# Editing a nanobody against the ribonuclease P protein

The target is the protein component of ribonuclease P from Aeromonadales: MTNNTFPRELRLLNSRDFDQVFKNPVRASAQGMLVLAKNNNLDKPRLGLVISKKVLKRAVWRNRIKRIVRETFRNSQDNLPKADLVFIARPKIGDISNSELSSTLQRLWNHVSRRLDNPQS

The starting binder is a nanobody (VHH) of 119 residues: QGQLVESGGGLVQPGGSLRLSCADAGSTEIVLSMAWYRQAPGKERELVARIFPNDLINYADFVKGRFTISRDNAKSTLYLQMNSLKPEDTAMYYCARLVVVGVNPVTYWGQGTRVTVSA

In silico complex, binder last:
Amino acid sequence: MTNNTFPRELRLLNSRDFDQVFKNPVRASAQGMLVLAKNNNLDKPRLGLVISKKVLKRAVWRNRIKRIVRETFRNSQDNLPKADLVFIARPKIGDISNSELSSTLQRLWNHVSRRLDNPQS
Amino acid sequence: QGQLVESGGGLVQPGGSLRLSCADAGSTEIVLSMAWYRQAPGKERELVARIFPNDLINYADFVKGRFTISRDNAKSTLYLQMNSLKPEDTAMYYCARLVVVGVNPVTYWGQGTRVTVSA
């Protein structure tokens, strides 16, 4: 199925879960983006997004980034750990093409996965 | 990083109301959330309410509809309306701003405002 709908069960929706991620998370960064991650006690990964107007002024720009991040996450979910992940858009994300954003996100997913399996750092 | 200054605490009878304010001088960093926390004597600091930039709001279970977090972006002020106050709500209440510094989430705290609920 090529459905681009992002299901509710993959969404990080409540403050308590966000708080857990923000307490000493595993971190991975690239130009214009930061991913924070923390293991959860569920049978699947979940995604939260922080895409502020300060970084991307227009709603159409923010919605485009949301779609790409969600699509890349959805397509990678079988290879992701049982963790809550928060994507944070940072300055200069608008300079990145859609294909480059997608490939970079896959590297970030892999990086946080490796870090979550190795808790010593 | 701008200073956070709380006000509006005081002594109130059970069932009473208070409105806490937090003057937020602002931040040049990406703000992940704003929140109210509280700390009763001998207890750990605990989340009361959190508001995200997209206006998602989450309350601790003990709030049970009694408190309302809000903000006035024009005045850069965060509020906590506290109704139906109980003695167990007695605590120091802190405003908190969670930001990203480099790659790290970092919490900045205000000085706190005291709330005492007693007959």

The site spans a target helix bearing Ser15, Phe18, Asp19 and Phe22, and strands bearing the hydrophobic Leu34, Val50 and Ile88. The target's Arg27, Lys54 and Arg90 add positive charge. The nanobody meets this surface with its three binding loops, CDR1, CDR2 and CDR3. Numbering runs sequentially along each chain and follows no antibody scheme.

All structures and effects on binding here come from a structure prediction model, so they are plausible guesses and not measurements. Each round makes an edit to the parent, meaning the best design so far, and compares the two.

## Round 1: Thr28Trp

The binder's Thr28, in CDR1, only grazes target Lys54. What happens when it becomes tryptophan?

The design is more likely to bind, by the model, and becomes the parent. Trp28 makes a backbone hydrogen bond to Lys54, replacing one from binder Ser27. Binder Glu29 gains a salt bridge with target Arg90 and contact with Pro91, while binder Ile30 leaves target Val55. The benefit may come from the loop resettling more than from the ring itself.

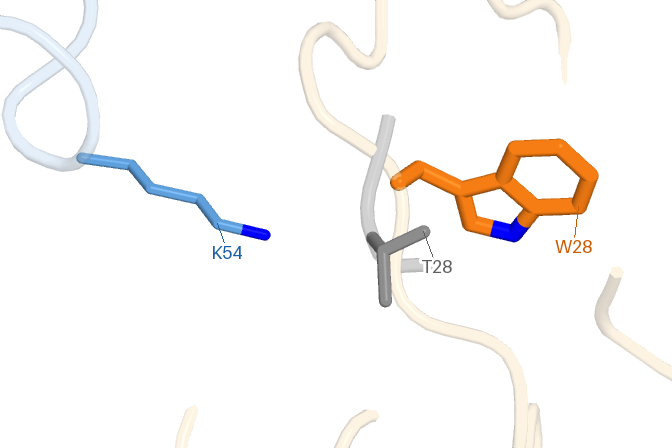
Thr28Trp beside target Lys54, with the old side chain in gray, the new one in orange and the target in blue. Only one of the repeated predictions is pictured each time, with dashes for its possible hydrogen bonds; some don't hold up in repeat predictions, and the text doesn't count them.

## Round 2: Gly102Trp

In the binder's CDR3, Gly102 forms a backbone hydrogen bond to target Arg90. How does tryptophan fare here?

The predicted effect is strongly negative. The bond survives, but the binder shifts, and CDR1 loses its newly gained contacts with target Lys54, Arg90 and Pro91. A bulky ring probably cannot take glycine's place without moving the whole nanobody.

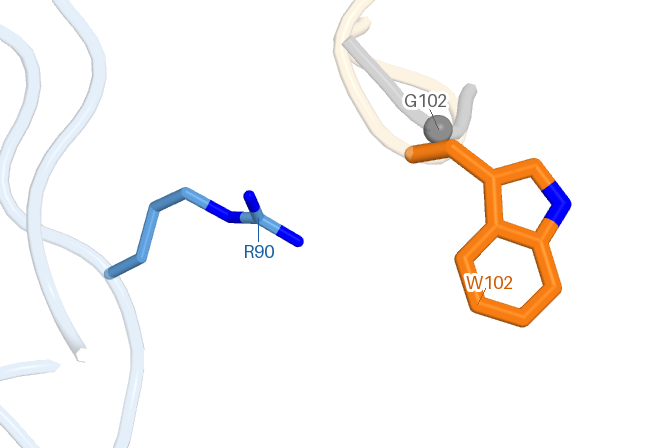
Gly102Trp with target Arg90.

## Round 3: Val100Glu

Binder Val100, also in CDR3, rests against target Leu34. What does glutamate do in its place?

By the model, binding becomes far less likely. No reliable placement of the binder emerges, so there are no new contacts to read. One plausible cause is the cost of pressing a charged group against a hydrophobic surface.

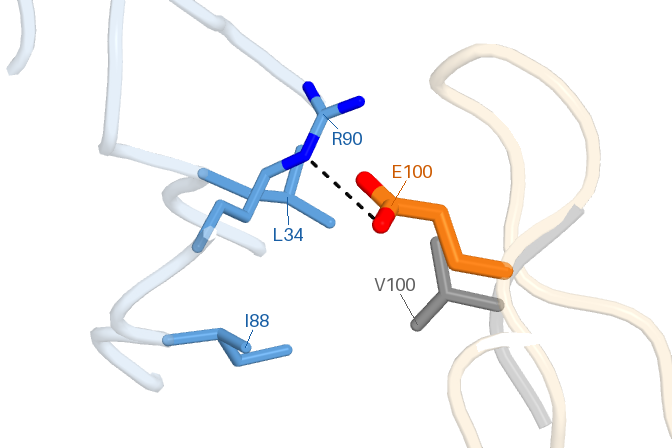
Val100Glu with target Leu34, Ile88 and Arg90.

## Round 4: Leu32Trp

Leu32 of the binder's CDR1 sits against target Phe22, Val50 and Ile88. How does this patch respond to a larger hydrophobic residue?

The predicted effect is large and negative, and the model cannot settle on a binding arrangement. Leucine likely already fills the space between the target's helix and strands, leaving too little room for tryptophan.

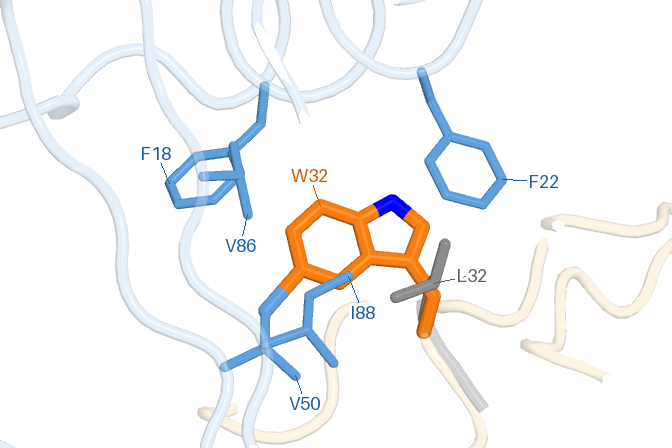
Leu32Trp among target Phe18, Phe22, Val50, Val86 and Ile88.

## Round 5: Val100Trp

The parent still has Val100 touching target Leu34. What if the replacement is an uncharged aromatic residue?

This variant is much less likely to bind, by the model, and its position on the target is uncertain. Since glutamate and tryptophan both do poorly, the spot seems to need a side chain that is compact as well as nonpolar.

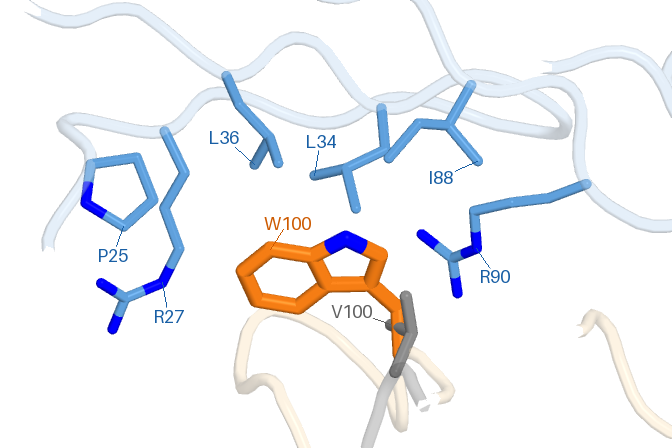
Val100Trp with target Pro25, Arg27, Leu34, Leu36, Ile88 and Arg90.

## Round 6: Asn104Gly

Binder Asn104, in CDR3, hydrogen-bonds to target Arg27. What follows from removing its side chain?

The predicted effect is negative. Gly104 hardly reaches Arg27, and its neighbor Val103 comes away from target Arg27 and Leu34. In CDR1, Glu29 loses its salt bridge, though Ile30 regains target Val55. The amide's hydrogen bond probably helps hold this stretch of CDR3 in place.

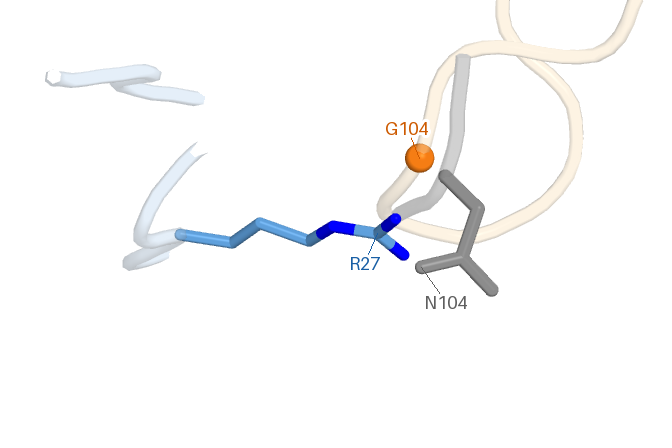
Asn104Gly beside target Arg27.

## Round 7: Glu29His

Glu29 in the binder's CDR1 forms a salt bridge with target Arg90 and touches Pro91. How does histidine compare?

The model makes this design less likely to bind. His29 gives up both contacts and forms a backbone hydrogen bond to target Ser52. Losing a negative charge beside a basic part of the target may be the cost, though that need not mean this particular salt bridge is essential.

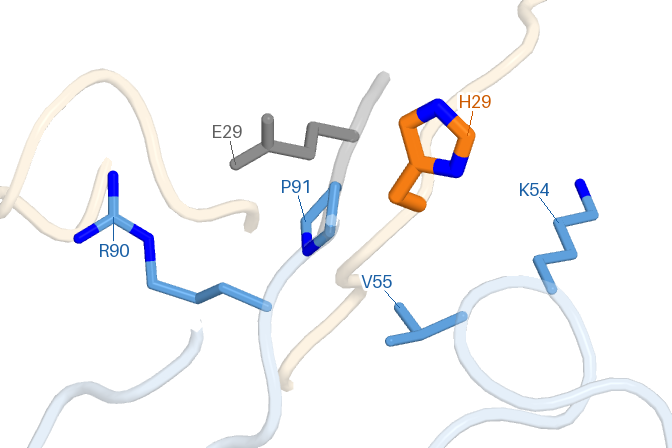
Glu29His with target Lys54, Val55, Arg90 and Pro91.

## Round 8: Val103Asp

Binder Val103, in CDR3, lies against target Arg27 and Leu34. What does an acidic side chain change?

The predicted effect is about neutral, so the parent stays. Asp103 keeps contact with Leu34, hydrogen-bonds to target Ser29 and forms a salt bridge with target Arg90. Meanwhile binder Glu29 exchanges its own bridge to Arg90 for a backbone bond to target Ser52. The gains and losses may simply cancel.

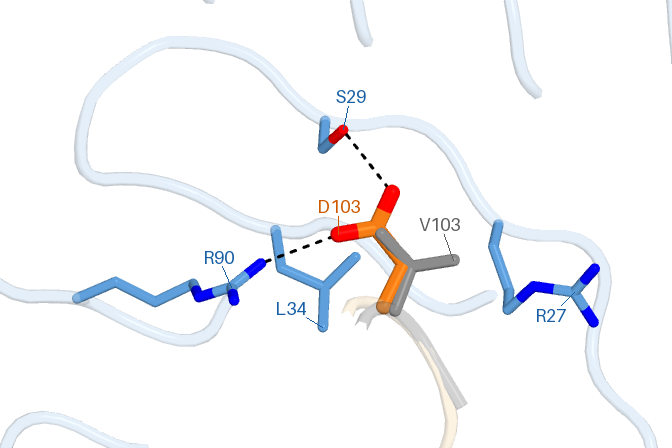
Val103Asp with target Arg27, Ser29, Leu34 and Arg90.

## Round 9: Ile30Val

The binder's Ile30, in CDR1, contacts target Ile88 and Arg90. Does trimming it by one carbon matter?

By the model, the variant is about as likely to bind as the parent, and it is not kept. Val30 stays on Ile88 but no longer reaches Arg90, which suggests that the latter contact contributes little.

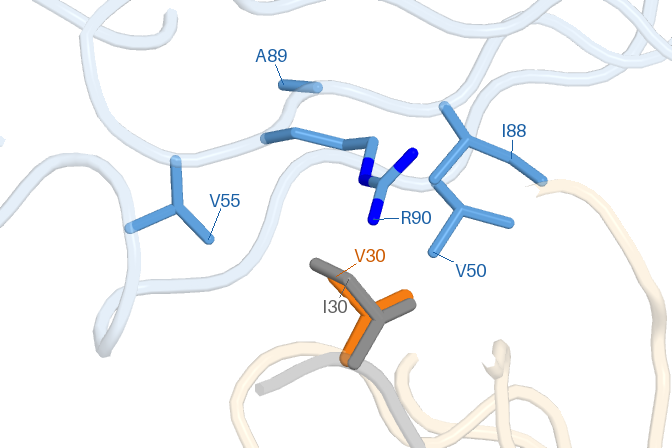
Ile30Val among target Val50, Val55, Ile88, Ala89 and Arg90.

## Round 10: Pro105Leu

In the current parent, Pro105 of CDR3 touches target Pro25. What comes of swapping it for leucine?

The predicted effect is positive, and the parent now carries Thr28Trp + Pro105Leu. Leu105 reaches target Phe22 and Leu36, so the longer, more flexible side chain probably covers hydrophobic surface better.

Other contacts adjust too. Binder Val100 moves from target Leu34 to Ile88, and binder Ile30 picks up target Val55. Binder Glu29 trades target Arg90 and Pro91 for a backbone hydrogen bond to Ser52.

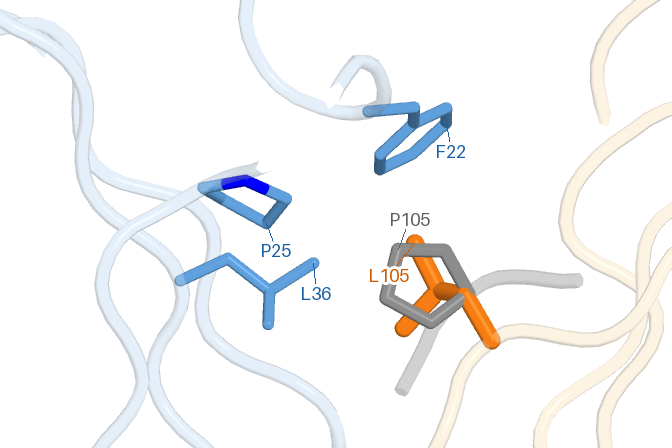
Pro105Leu with target Phe22, Pro25 and Leu36.

## Round 11: Leu32Phe

Binder Leu32 still nestles against target Phe22, Val50 and Ile88. How does phenylalanine, a smaller aromatic than tryptophan, fare?

Binding is far less likely, by the model, which finds no dependable arrangement for the complex. Both aromatics give the same result, suggesting that this pocket selects for leucine's size and branched shape as well as its hydrophobicity.

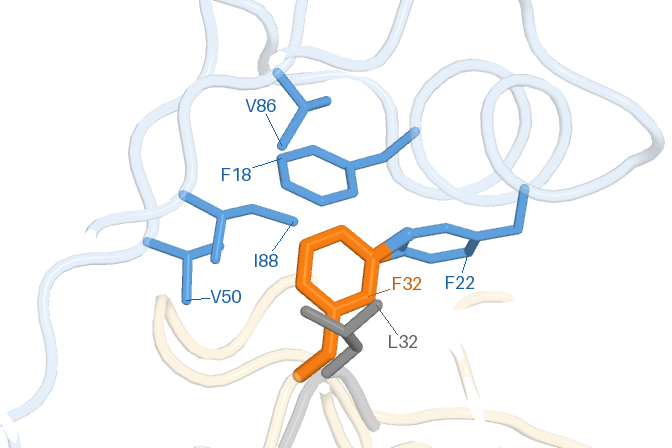
Leu32Phe among target Phe18, Phe22, Val50, Val86 and Ile88.

## Round 12: Phe52Trp

Phe52 in the binder's CDR2 lies along the target helix, touching Ser15, Phe18, Asp19 and Phe22. What does a larger ring do?

The edit has a strongly negative predicted effect. Yet Trp52 touches the same residues and adds a hydrogen bond to the backbone of Ser15. The contacts do not explain the result, although crowding against the helix is a possibility.

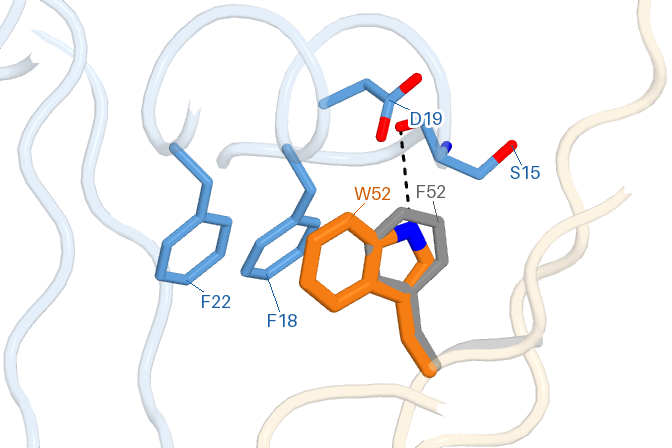
Phe52Trp with target Ser15, Phe18, Asp19 and Phe22.

## Round 13: Leu56Ala

Binder Leu56, in CDR2, spreads over target Leu13, Asn14, Ser15 and Phe18. What happens when it shrinks to alanine?

The modelled likelihood of binding hardly moves, and the parent keeps leucine. Ala56 touches only Ser15. Leucine's wider reach apparently adds little, a reminder that a residue can touch a broad area without carrying the interface.

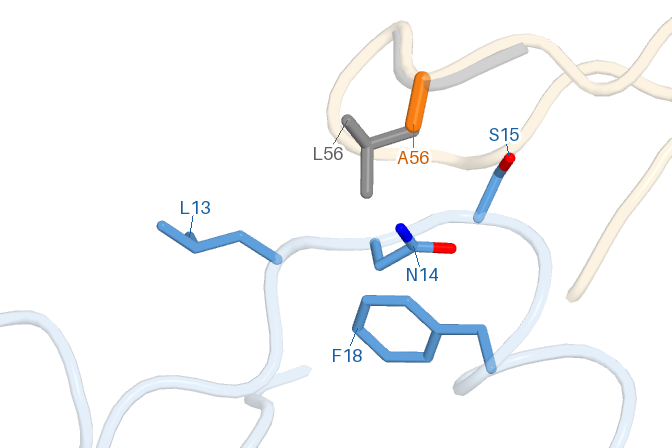
Leu56Ala with target Leu13, Asn14, Ser15 and Phe18.

## Round 14: Val103Glu

Binder Val103 now makes a backbone hydrogen bond to target Arg27 and leans on Leu34. How does glutamate compare?

The predicted effect is roughly nil, and the edit is set aside. Glu103 keeps the backbone bond and leaves Leu34 to touch and hydrogen-bond with target Ser29. As with aspartate, new polar contact seems only to make up for lost packing.

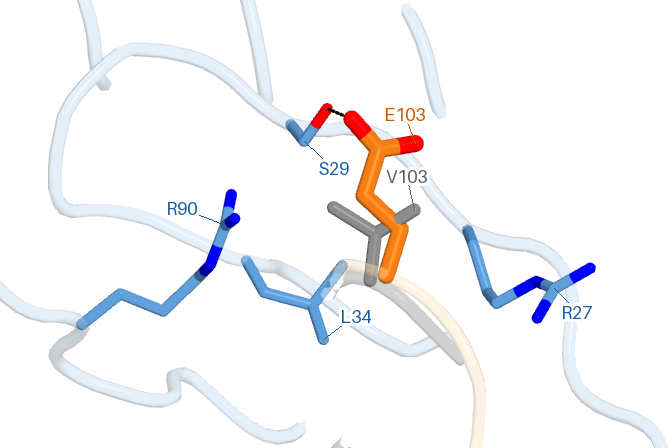
Val103Glu with target Arg27, Ser29, Leu34 and Arg90.

## Round 15: Glu29Ile

In this parent, Glu29 meets the target through a backbone hydrogen bond to Ser52. What does a hydrophobic side chain do here?

The design becomes much less likely to bind, by the model, and cannot be placed with confidence. A backbone contact alone does not account for this. Isoleucine removes a charge that may complement the basic surface nearby, and its branching close to the backbone could also disturb CDR1.

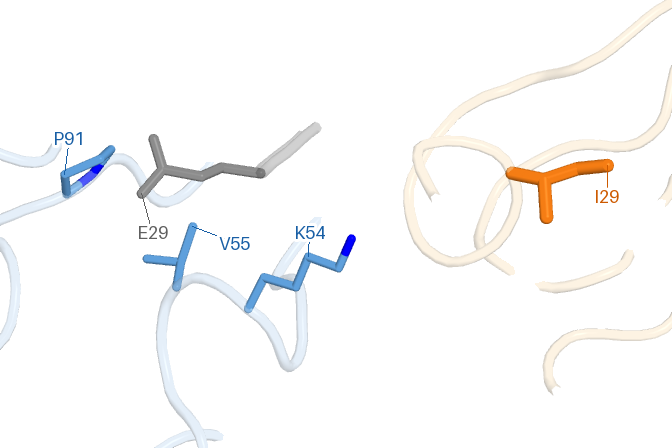
Glu29Ile laid onto the parent's pose, with target Lys54, Val55 and Pro91.

## Round 16: Glu29Asp

Binder Glu29, with its backbone bond to target Ser52, is edited again. What if it becomes the shorter acid?

The model sees essentially no change in the likelihood of binding, so glutamate stays. Asp29 preserves the bond to Ser52. Set beside histidine and isoleucine, this suggests that negative charge matters more here than side-chain length.

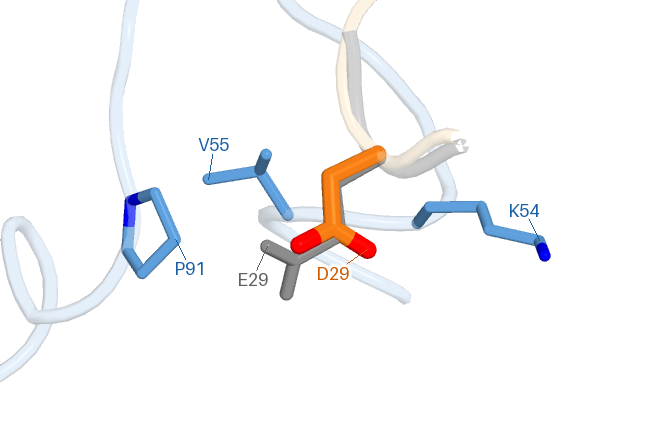
Glu29Asp with target Lys54, Val55 and Pro91.

## Round 17: Phe52Leu

Binder Phe52 still covers target Ser15, Phe18, Asp19 and Phe22. What follows when leucine replaces the ring?

This design is more likely to bind, by the model, and takes over as parent. Leu52 lets go of Phe18 but keeps the other contacts. Next door, binder Pro53 gains contact with target Val50, while binder Val100 loses target Ile88. Given tryptophan's poor showing, a smaller side chain may let CDR2 sit more snugly against the target.

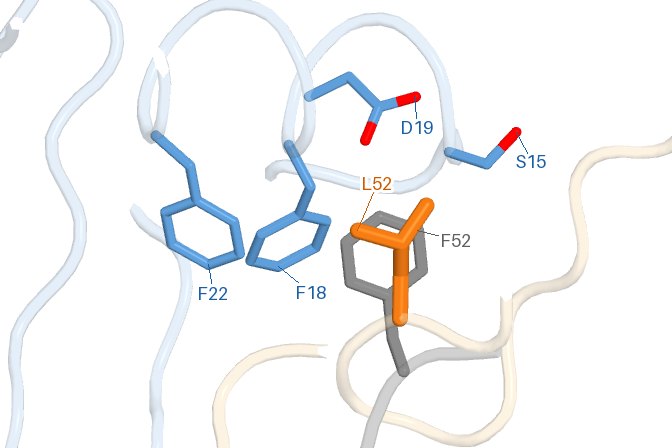
Phe52Leu with target Ser15, Phe18, Asp19 and Phe22.

## Round 18: Asn104Gln

Binder Asn104 retains its hydrogen bond to target Arg27. What difference does a longer amide make?

The predicted effect is close to neutral, and the parent is unchanged. Gln104 makes the same bond, and binder Val103 gains contact with target Arg90. Together with the glycine result, this suggests that the hydrogen bond is what counts and that either amide can supply it.

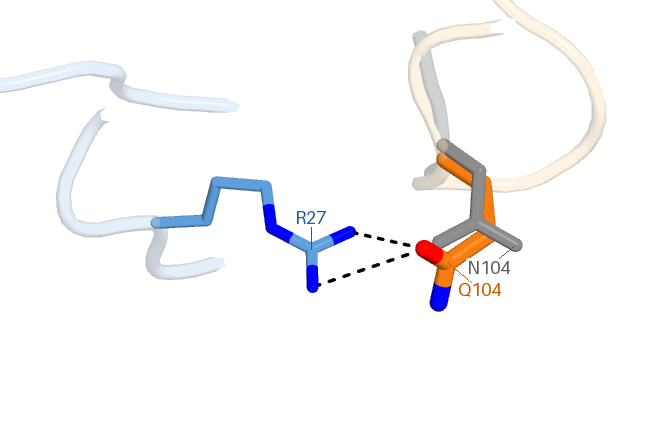
Asn104Gln beside target Arg27.

## The resulting design

The best design overall is Thr28Trp + Phe52Leu + Pro105Leu. By the model, it is far more likely to bind than the starting nanobody, and its interface is predicted with confidence.

Its sequence is: QGQLVESGGGLVQPGGSLRLSCADAGSWEIVLSMAWYRQAPGKERELVARILPNDLINYADFVKGRFTISRDNAKSTLYLQMNSLKPEDTAMYYCARLVVVGVNLVTYWGQGTRVTVSA

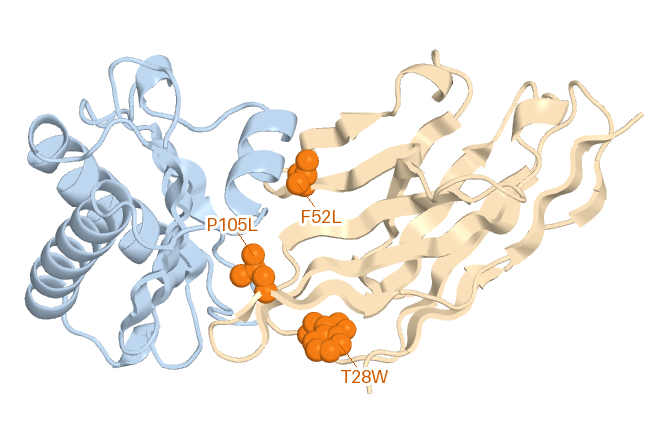
The whole final complex, with the target in pale blue, the binder in pale orange and the side chains that differ from the start as orange spheres.

## What this target wants from a binder

The predictions favor medium-sized aliphatic side chains around target Phe22. Binder Leu32, Leu52 and Leu105 all touch it, with Leu32 extending to target Val50 and Ile88, Leu52 lying along the helix, and Leu105 reaching target Pro25 and Leu36. Binder Pro53 and Leu98 join this cluster, and binder Arg50 and Asn58 bond to target Asp19, but their importance is untested.

Around that core, the model favors an acid at binder position 29 and an amide at 104 that can hydrogen-bond to target Arg27. It prefers tryptophan to threonine at 28, possibly for the way CDR1 settles. Backbone hydrogen bonds tie CDR1 to target Ser52 and Lys54, and CDR3 to target Arg27 and Arg90. Other binder positions look more forgiving: 30 accepts valine, 56 accepts alanine, and 103 accepts either acid.

The predictions argue against aromatics at binder position 32, tryptophan at 52, 100 or 102, glutamate at 100, histidine or isoleucine at 29, and glycine at 104. Within the hydrophobic core, they favor a close fit over added bulk.